Substitutions in a minibinder against a bacterial flavodoxin family protein

The target is a bacterial flavodoxin family protein with this sequence: MKALVIYSSRTGNTKALAQVVYDALRGEKELVSINAVSQLNAGYDLIAVGFPVMAGKVEPRAKKLLTEFNKKAQKTKLFLFVTHGSLRNTALVNNVMEQAFQLVKGAEIAGAFTCQGEVNPKIIYKLSKSSRPPRWIDAAKYAKGHPTAEDAEELTEMIANLF

The starting design is a 73-residue minibinder: MFLSESQKEFIKKYEKIVKEKGKDAEKELKKLAREFLKDNGIAQALGLQQYFQSKKDGKKIAKIIHDVIFKER

Predicted structure:
């Protein structure tokens, strides 16, 4: 099996999960930042794509990549891993996951994983002092310390169960 | 982890099936998972799968849900 792990990450949370996916995969594997991807090459059995939720949506660079993946319609299986500041299984997370699945509706999806990722405490502090704090700010405080070792164990087990 | 009302209902039905059928529960659990996916969509089913994955005794049902979402066509 040949696999490619692609991540988009601004704070390191999604990169940390991408390393977990990479380490759990067997066979030929590559780990790359989305910034280094100019095009999606053929020949992979699995492509894993990771990104954060941004402004209640799929992160823009990941949206572009997933749209191109779906347009090229390959036999390659897709795995998605997503970080978010809010708790799992909230309307925000579920809406983003449905957006992501819609972007790749023609693809064979091998699985998906979501988990919290810590929001930069300086950003939380700055926005909490603004005249109109974002609604998500209170939920973002619960993301402190994520991804955890438990998140990593769950993701590792999920990747192992794909085969 | 936040659970929707539909997910809480699934958990109750799951517990009843396992209690009543024990090791023979798999066929009924697959049927329950398929109905849940149809009625509630992929994101809700994924959240439910992750809930069970986090439990010591939930790994088998988590795999059933995963396979219903991603391996049944």
């Amino acid at each position: 099996m040949k696999a490619l792990v692609i991540y988009s990450s601004r704070t390191g949370n999604t990169k940390a999960l991408a390393q977990v996916v990479y380490d759990a995969l067997r066979g030929e594997k590559e780990l790359v930042s989305i910034n280094a991807v100019s095009q999606l090459n053929a020949g992979y059995d699995l492509i894993a794509v990771g990104f954060p939720v941004m402004a209640g949506k799929v992160e823009p660079r990941a949206k572009k990549l997933l749209t191109e993946f779906n347009k090229k319609a390959q036999k390659t299986k897709l795995f998605l891993f997503v970080t978010h500041g809010s708790l799992r299984n909230t309307a925000l997370v579920n809406n983003v996951m449905e957006q992501a699945f819609q972007l790749v509706k023609g693809a064979e999806i091998a699985g998906a994983f979501t988990c919290q990722g810590e929001v930069n405490p300086k950003i939380i502090y700055k926005l909490s002092k603004s005249s109109r704090p974002p609604r998500w700010i209170d939920a973002a405080k619960y993301a402190k310390g994520h991804p955890t070792a438990e998140d990593a164990e769950e993701l590792t087990e999920m990747i192992a169960n794909l085969f | 982890m936040f659970l929707s009302e539909s997910q809480k209902e699934f958990i109750k039905k799951y517990e009843k099936i396992v209690k009543e059928k024990g090791k023979d529960a798999e066929k009924e659990l697959k049927k329950l998972a398929r109905e849940f996916l149809k009625d509630n969509g992929i994101a809700q089913a994924l959240g439910l799968q992750q809930y069970f994955q986090s439990k010591k005794d939930g790994k088998k049902i988590a795999k059933i849900i995963h396979d219903v979402i991603f391996k049944e066509r």

All structures and effects on binding described here are computer predictions, not measurements.

Q: In the starting design, Q7 on helix 1 hydrogen bonds to N89 in a target loop. What does Q7->K do?

A: The design ranks worse, and no reliable binding pose emerges. Lysine replaces a neutral amide, which can both donate and accept hydrogen bonds, with a charged group that only donates and may pair less well with N89. The starting sequence remains the working design.

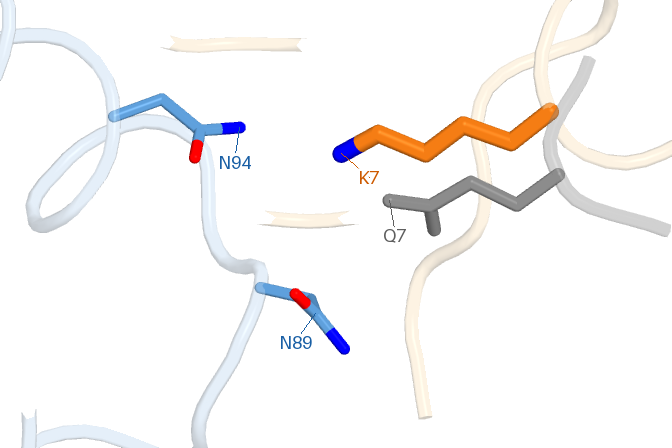
Q7->K beside target N89 and N94, with the old side chain in gray, the new one in orange and the target's residues in blue. Here and below, any dashes link polar atoms that lie close in one sampled model; a bond that most other predictions lack is treated as absent in the text.

Q: H66, on binder helix 4, hydrogen bonds to the backbone of target A110. How does H66->V fare?

A: Predicted binding is reduced, and the binder cannot be placed with confidence. Valine is short and has no polar side-chain atoms, so the likely cost is the bond to the target's backbone.

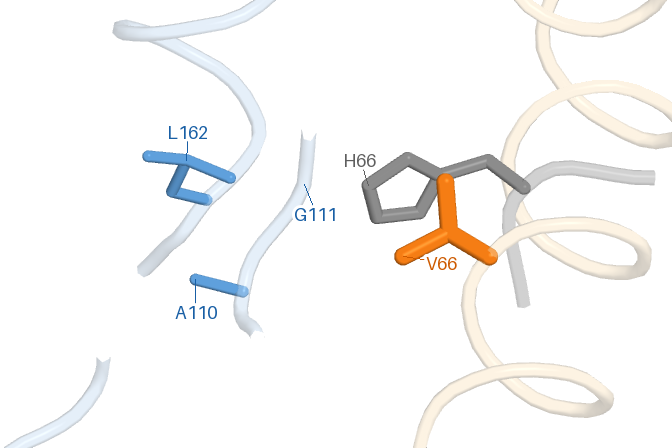
H66->V with target A110, G111 and L162.

Q: What happens when Q7->Y puts an aromatic ring in place of the amide that bonds to target N89?

A: This design ranks worse. Y7 finds no stable partner, and binder M1 and F2 lose their contacts with target R88 and N89, although binder Q50 gains packing on target F113. The rigid ring probably cannot put its hydroxyl where the amide was.

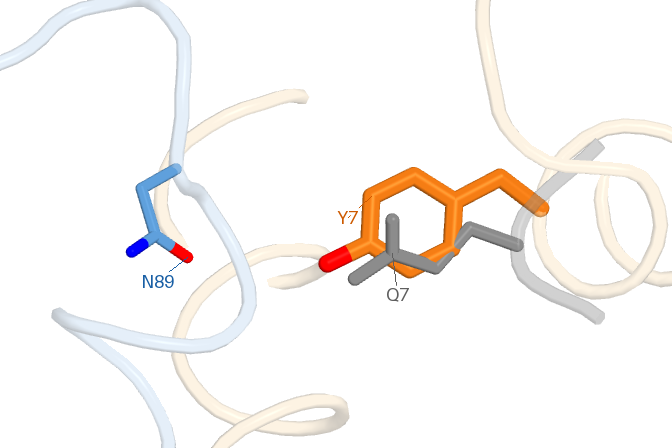
Q7->Y next to target N89.

Q: Q7->R offers a long hydrogen-bond donor at the same position facing target N89. What is the result?

A: It ranks worse than the working design. The pose shifts, R7 makes no lasting contact, and binder M1 and F2 again leave the target loop. New contacts from binder A43 to target N94 and binder Q50 to target M158 do not compensate. Arginine may be too long, and its charge may be unwelcome near target R88.

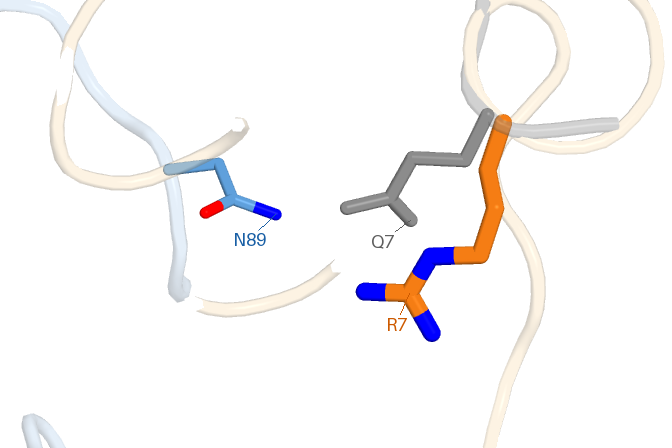
Q7->R near target N89, with the old binder laid onto the new pose.

Q: F70, on binder helix 4, lies against target F101, I109, A110 and G111. What follows from F70->L?

A: The substitution reduces predicted binding. L70 only grazes target E108 and I109. Binder A43 and Q50 pick up packing elsewhere, while M1 and F2 lose theirs at the target loop. Leucine is hydrophobic too, but it seems to lack the reach and flat face needed to cover this patch.

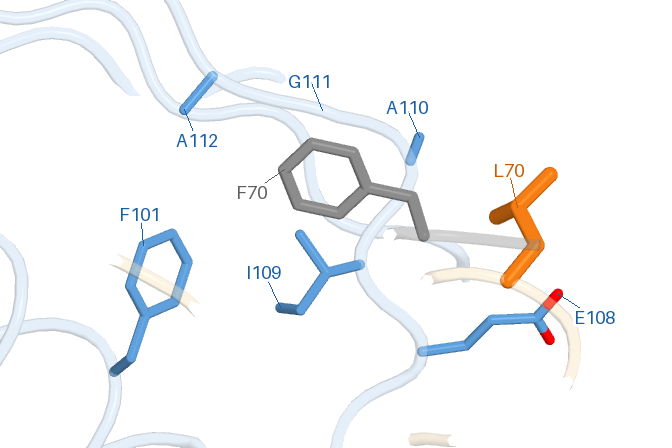
F70->L with target F101 and E108 through A112.

Q: H66->E puts an acid at the binder position that bonds to the backbone of target A110. How does it compare?

A: It ranks worse and yields no dependable pose. If histidine donates its hydrogen bond to a backbone carbonyl, both substitutions here make sense, since neither valine nor charged glutamate has a side-chain donor.

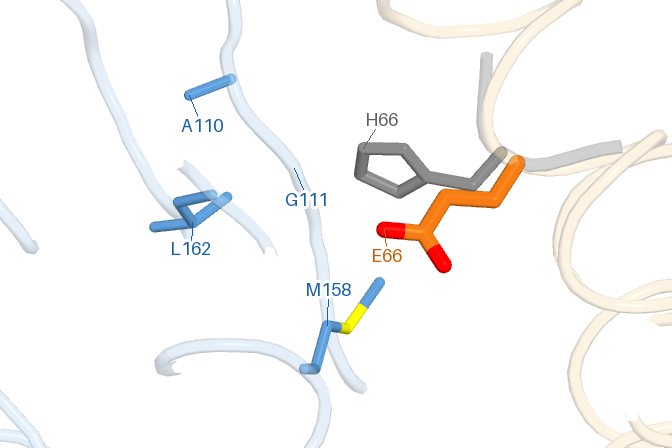
H66->E with target A110, G111, M158 and L162.

Q: Q7->T keeps a neutral polar residue opposite target N89, the glutamine's hydrogen-bond partner. What is the effect?

A: Predicted binding is reduced. T7 has no persistent contact, and binder M1 and F2 lose their hold on the loop, while binder I42 and A43 add contacts among target V93, N94 and E98. Threonine is probably too short to span the gap.

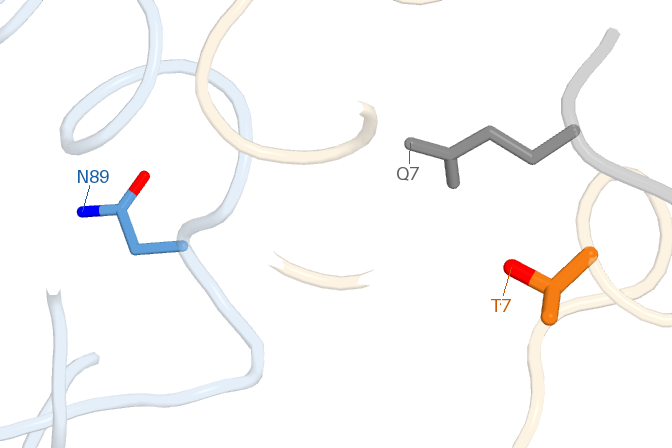
Q7->T beside target N89.

Q: Q49, on binder helix 3, only brushes target M158. What does Q49->E do?

A: The design ranks far worse, with no credible pose. That faint contact does not explain so large an effect. One possibility is repulsion, as M158 sits on a target helix that also carries the acidic E154 and E157.

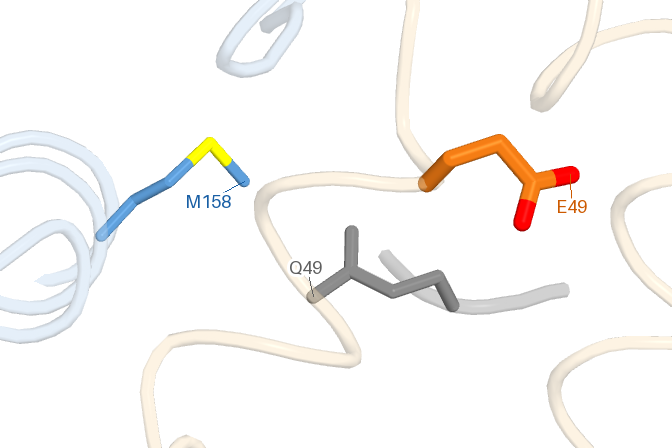
Q49->E near target M158, with the variant laid onto the earlier design's pose.

Q: L46, also on binder helix 3, rests on A112 in a target strand. How does L46->N turn out?

A: Predicted binding is greatly reduced, and the binder finds no well-defined position. The surroundings, which include target M97, F101 and I109, are largely nonpolar. Asparagine likely gives up hydrophobic packing there while burying an amide with few partners.

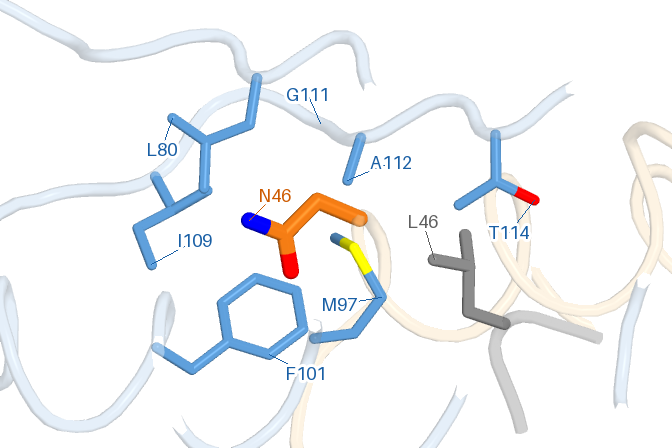
L46->N among target L80, M97, F101, I109, G111, A112 and T114, with the variant laid onto the earlier design's pose.

Q: Q50, on binder helix 3, hydrogen bonds to both the side chain and the backbone of target T114. What comes of Q50->A?

A: It ranks far worse, and the complex cannot be modelled with confidence. A methyl group can make neither bond, which suggests that this polar link to the target's strand is a main anchor.

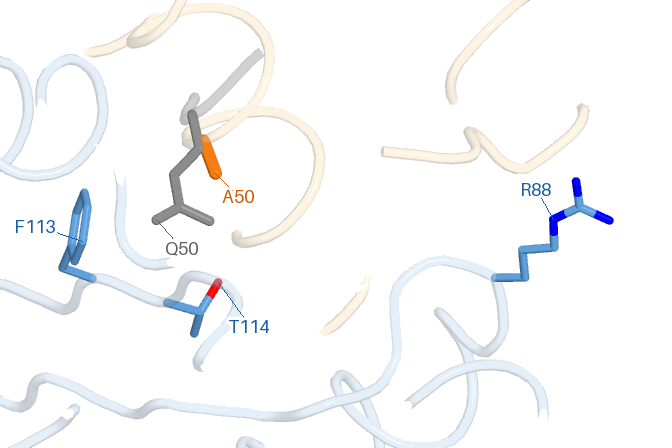
Q50->A with target R88, F113 and T114.

Q: Q7->I makes the binder's hydrogen-bond partner for target N89 nonpolar. Where does this design rank?

A: It ranks worse. I7 just skims N89, and binder M1 stops packing on that residue, although binder Q50 gains target F113. Binder F2 keeps its bond this time, so the feature shared by the substitutions at position 7 is the missing glutamine bond, the likeliest cause. The working design is still the starting sequence.

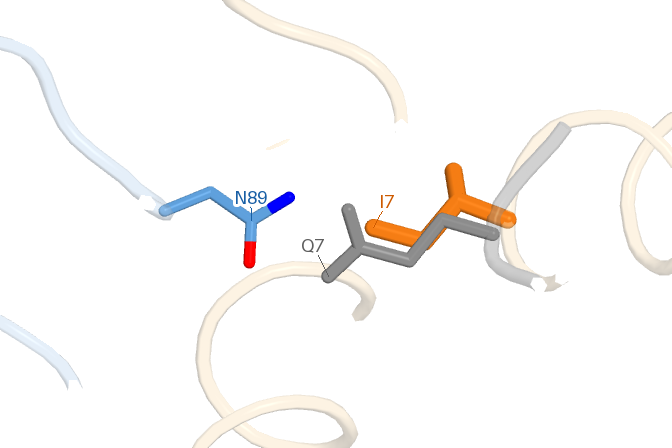
Q7->I opposite target N89.

Q: I42, on binder helix 3, sits against target F101. What does I42->M bring?

A: Predicted binding is improved, and the working design now includes M42. Methionine touches the same F101, so the contacts alone do not explain the gain. Its flexible, unbranched chain may fit the ring more closely, and it is generally more comfortable in a helix than isoleucine.

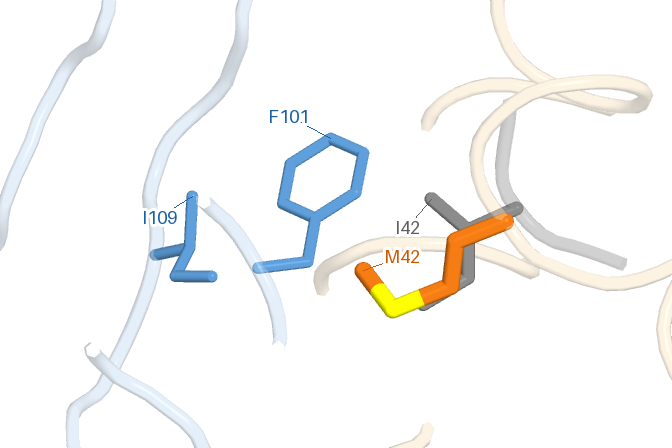
I42->M with target F101 and I109.

Q: G47, on binder helix 3, makes only marginal contact with target N89. How does G47->A fare?

A: This design ranks better, and A47 is carried forward with M42. The new methyl group packs against N89, and binder Q50 now also leans on target R88. Alanine plausibly fills a small gap while steadying the helix, which glycine tends to loosen.

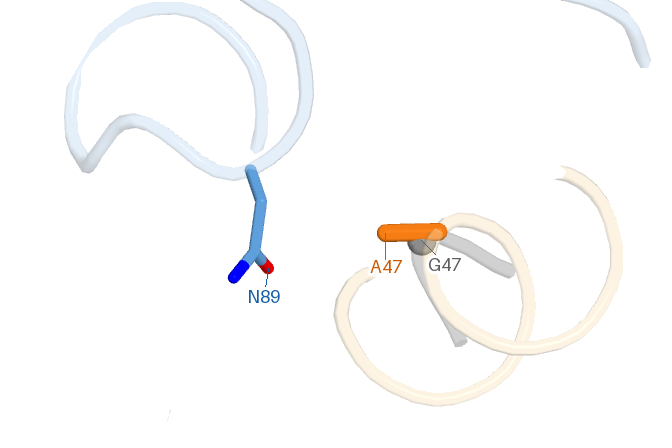
G47->A next to target N89.

Q: L3, in the binder's N-terminal loop, lightly touches target N89. What is the effect of L3->N?

A: Predicted binding is reduced, so the working design keeps L3. N3 touches N89 just as lightly, leaving no clear explanation at the interface. Leucine may help hold the binder's own loop in shape.

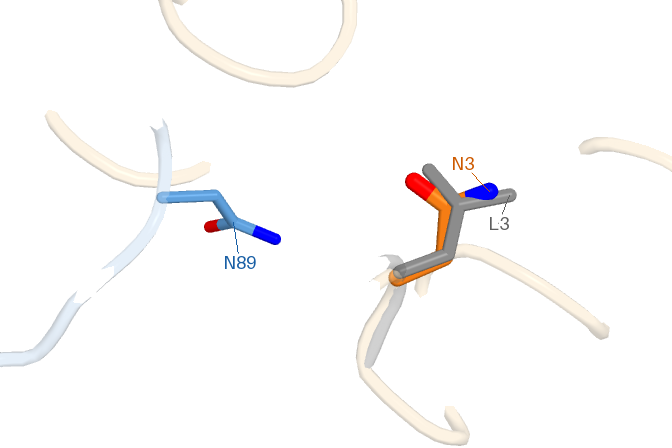
L3->N beside target N89.

Q: A43, on binder helix 3, nestles against target N94 and E98 and hydrogen bonds to E98 through its own backbone. What happens with A43->H?

A: The design ranks far worse, and no trustworthy pose remains. The binder and target helices approach closely here, so there is probably too little room for a ring.

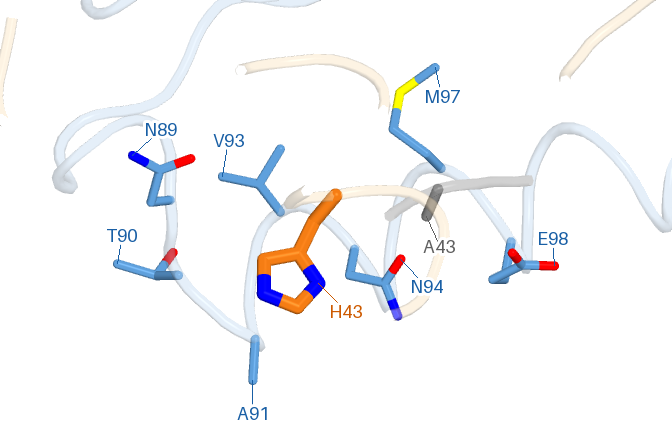
A43->H with target N89, T90, A91, V93, N94, M97 and E98.

Q: S54, on binder helix 3, only just reaches target E154. What does S54->R do?

A: It ranks better, and R54 joins M42 and A47 in the working design. The arginine forms salt bridges with target D151 and E154 and packs along E154. Binder Q50 gains a hydrogen bond to target R88 and stops packing on target F113. Pairing with the acidic patch apparently outweighs the nearby positive charge of R88.

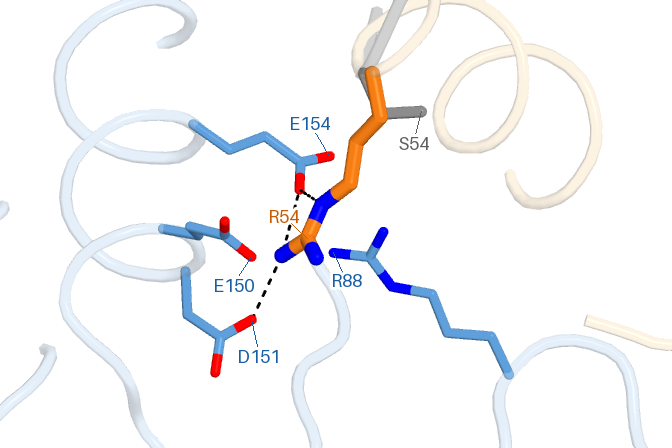
S54->R with target R88, E150, D151 and E154.

Q: A43->Y places a tyrosine where the binder's alanine meets target N94 and E98. How does it compare with the working design?

A: Predicted binding is sharply reduced. Y43 packs on target N89, V93, N94 and M97 but loses E98. Binder M1 and A47 come away from N89, and binder Q50 trades its bond to target R88 for one to E154. As with histidine, bulk seems to disrupt the close fit, whatever contacts the ring itself makes.

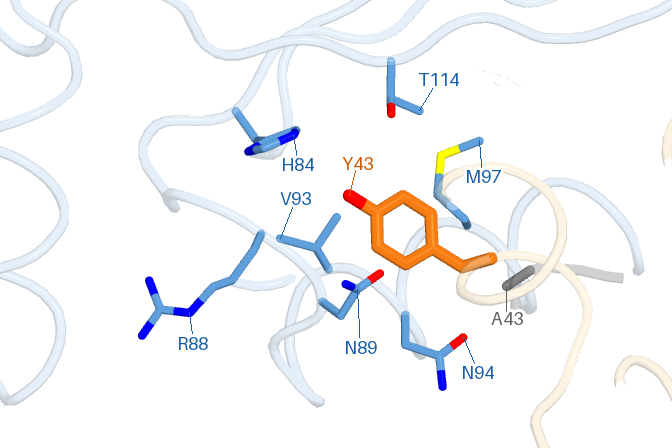
A43->Y among target H84, R88, N89, V93, N94, M97 and T114.

Q: In the working design, Q50 hydrogen bonds to target T114 and both bonds to and packs on target R88. What follows from Q50->E?

A: This design ranks worse and is not kept. E50 preserves the bonds to T114 but loses R88 despite their opposite charges, and binder Q53 loses its hydrogen bond to target E157. A negative charge may sit poorly near the target's acidic helix. Together with the alanine result, this suggests that the position needs both hydrogen bonding and a neutral side chain.

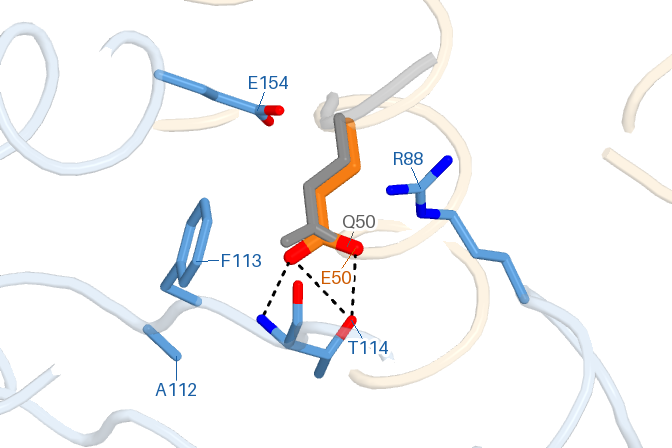
Q50->E with target R88, A112, F113, T114 and E154.

The best design overall carries I42->M + G47->A + S54->R. It ranks far better than the start, and its interface is predicted with confidence. Its sequence is: MFLSESQKEFIKKYEKIVKEKGKDAEKELKKLAREFLKDNGMAQALALQQYFQRKKDGKKIAKIIHDVIFKER

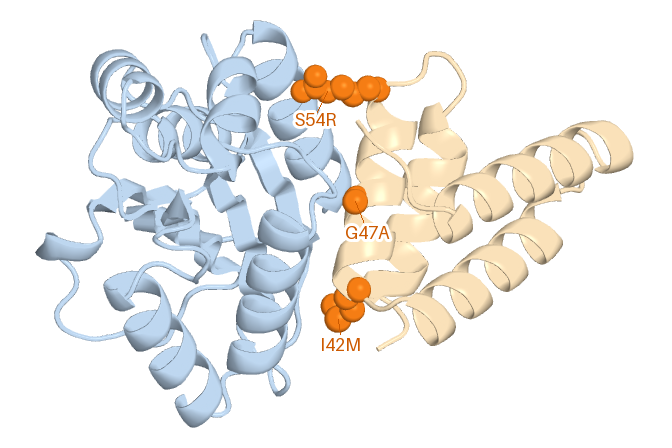
The whole final complex, with the target in pale blue, the binder in pale orange and the side chains that differ from the start as orange spheres.

The predictions favor an interface carried by binder helices 3 and 4, with a hydrophobic center. Methionine at binder position 42, leucine at 46 and phenylalanine at 70 cover the target surface around F101 and I109 through A112. Where helix 3 runs close to the target, alanine is favored, at 43 against target N94 and E98 and at 47 against target N89.

Around that center, the predictions favor well-matched polar groups: binder Q50 for target T114 and R88, binder Q7 for target N89, and binder H66 for the backbone of target A110. The target's acidic helix suits positive charge, with binder R54 pairing with D151 and E154. Binder K59 pairs with target E157, though that position is untested.

In the binder, the predictions argue against rings at 43, asparagine at 3 or 46, the smaller leucine at 70 and acids at 49 or 50. They also favor leaving Q7, Q50 and H66 in place, since every replacement tried for these residues reduces predicted binding.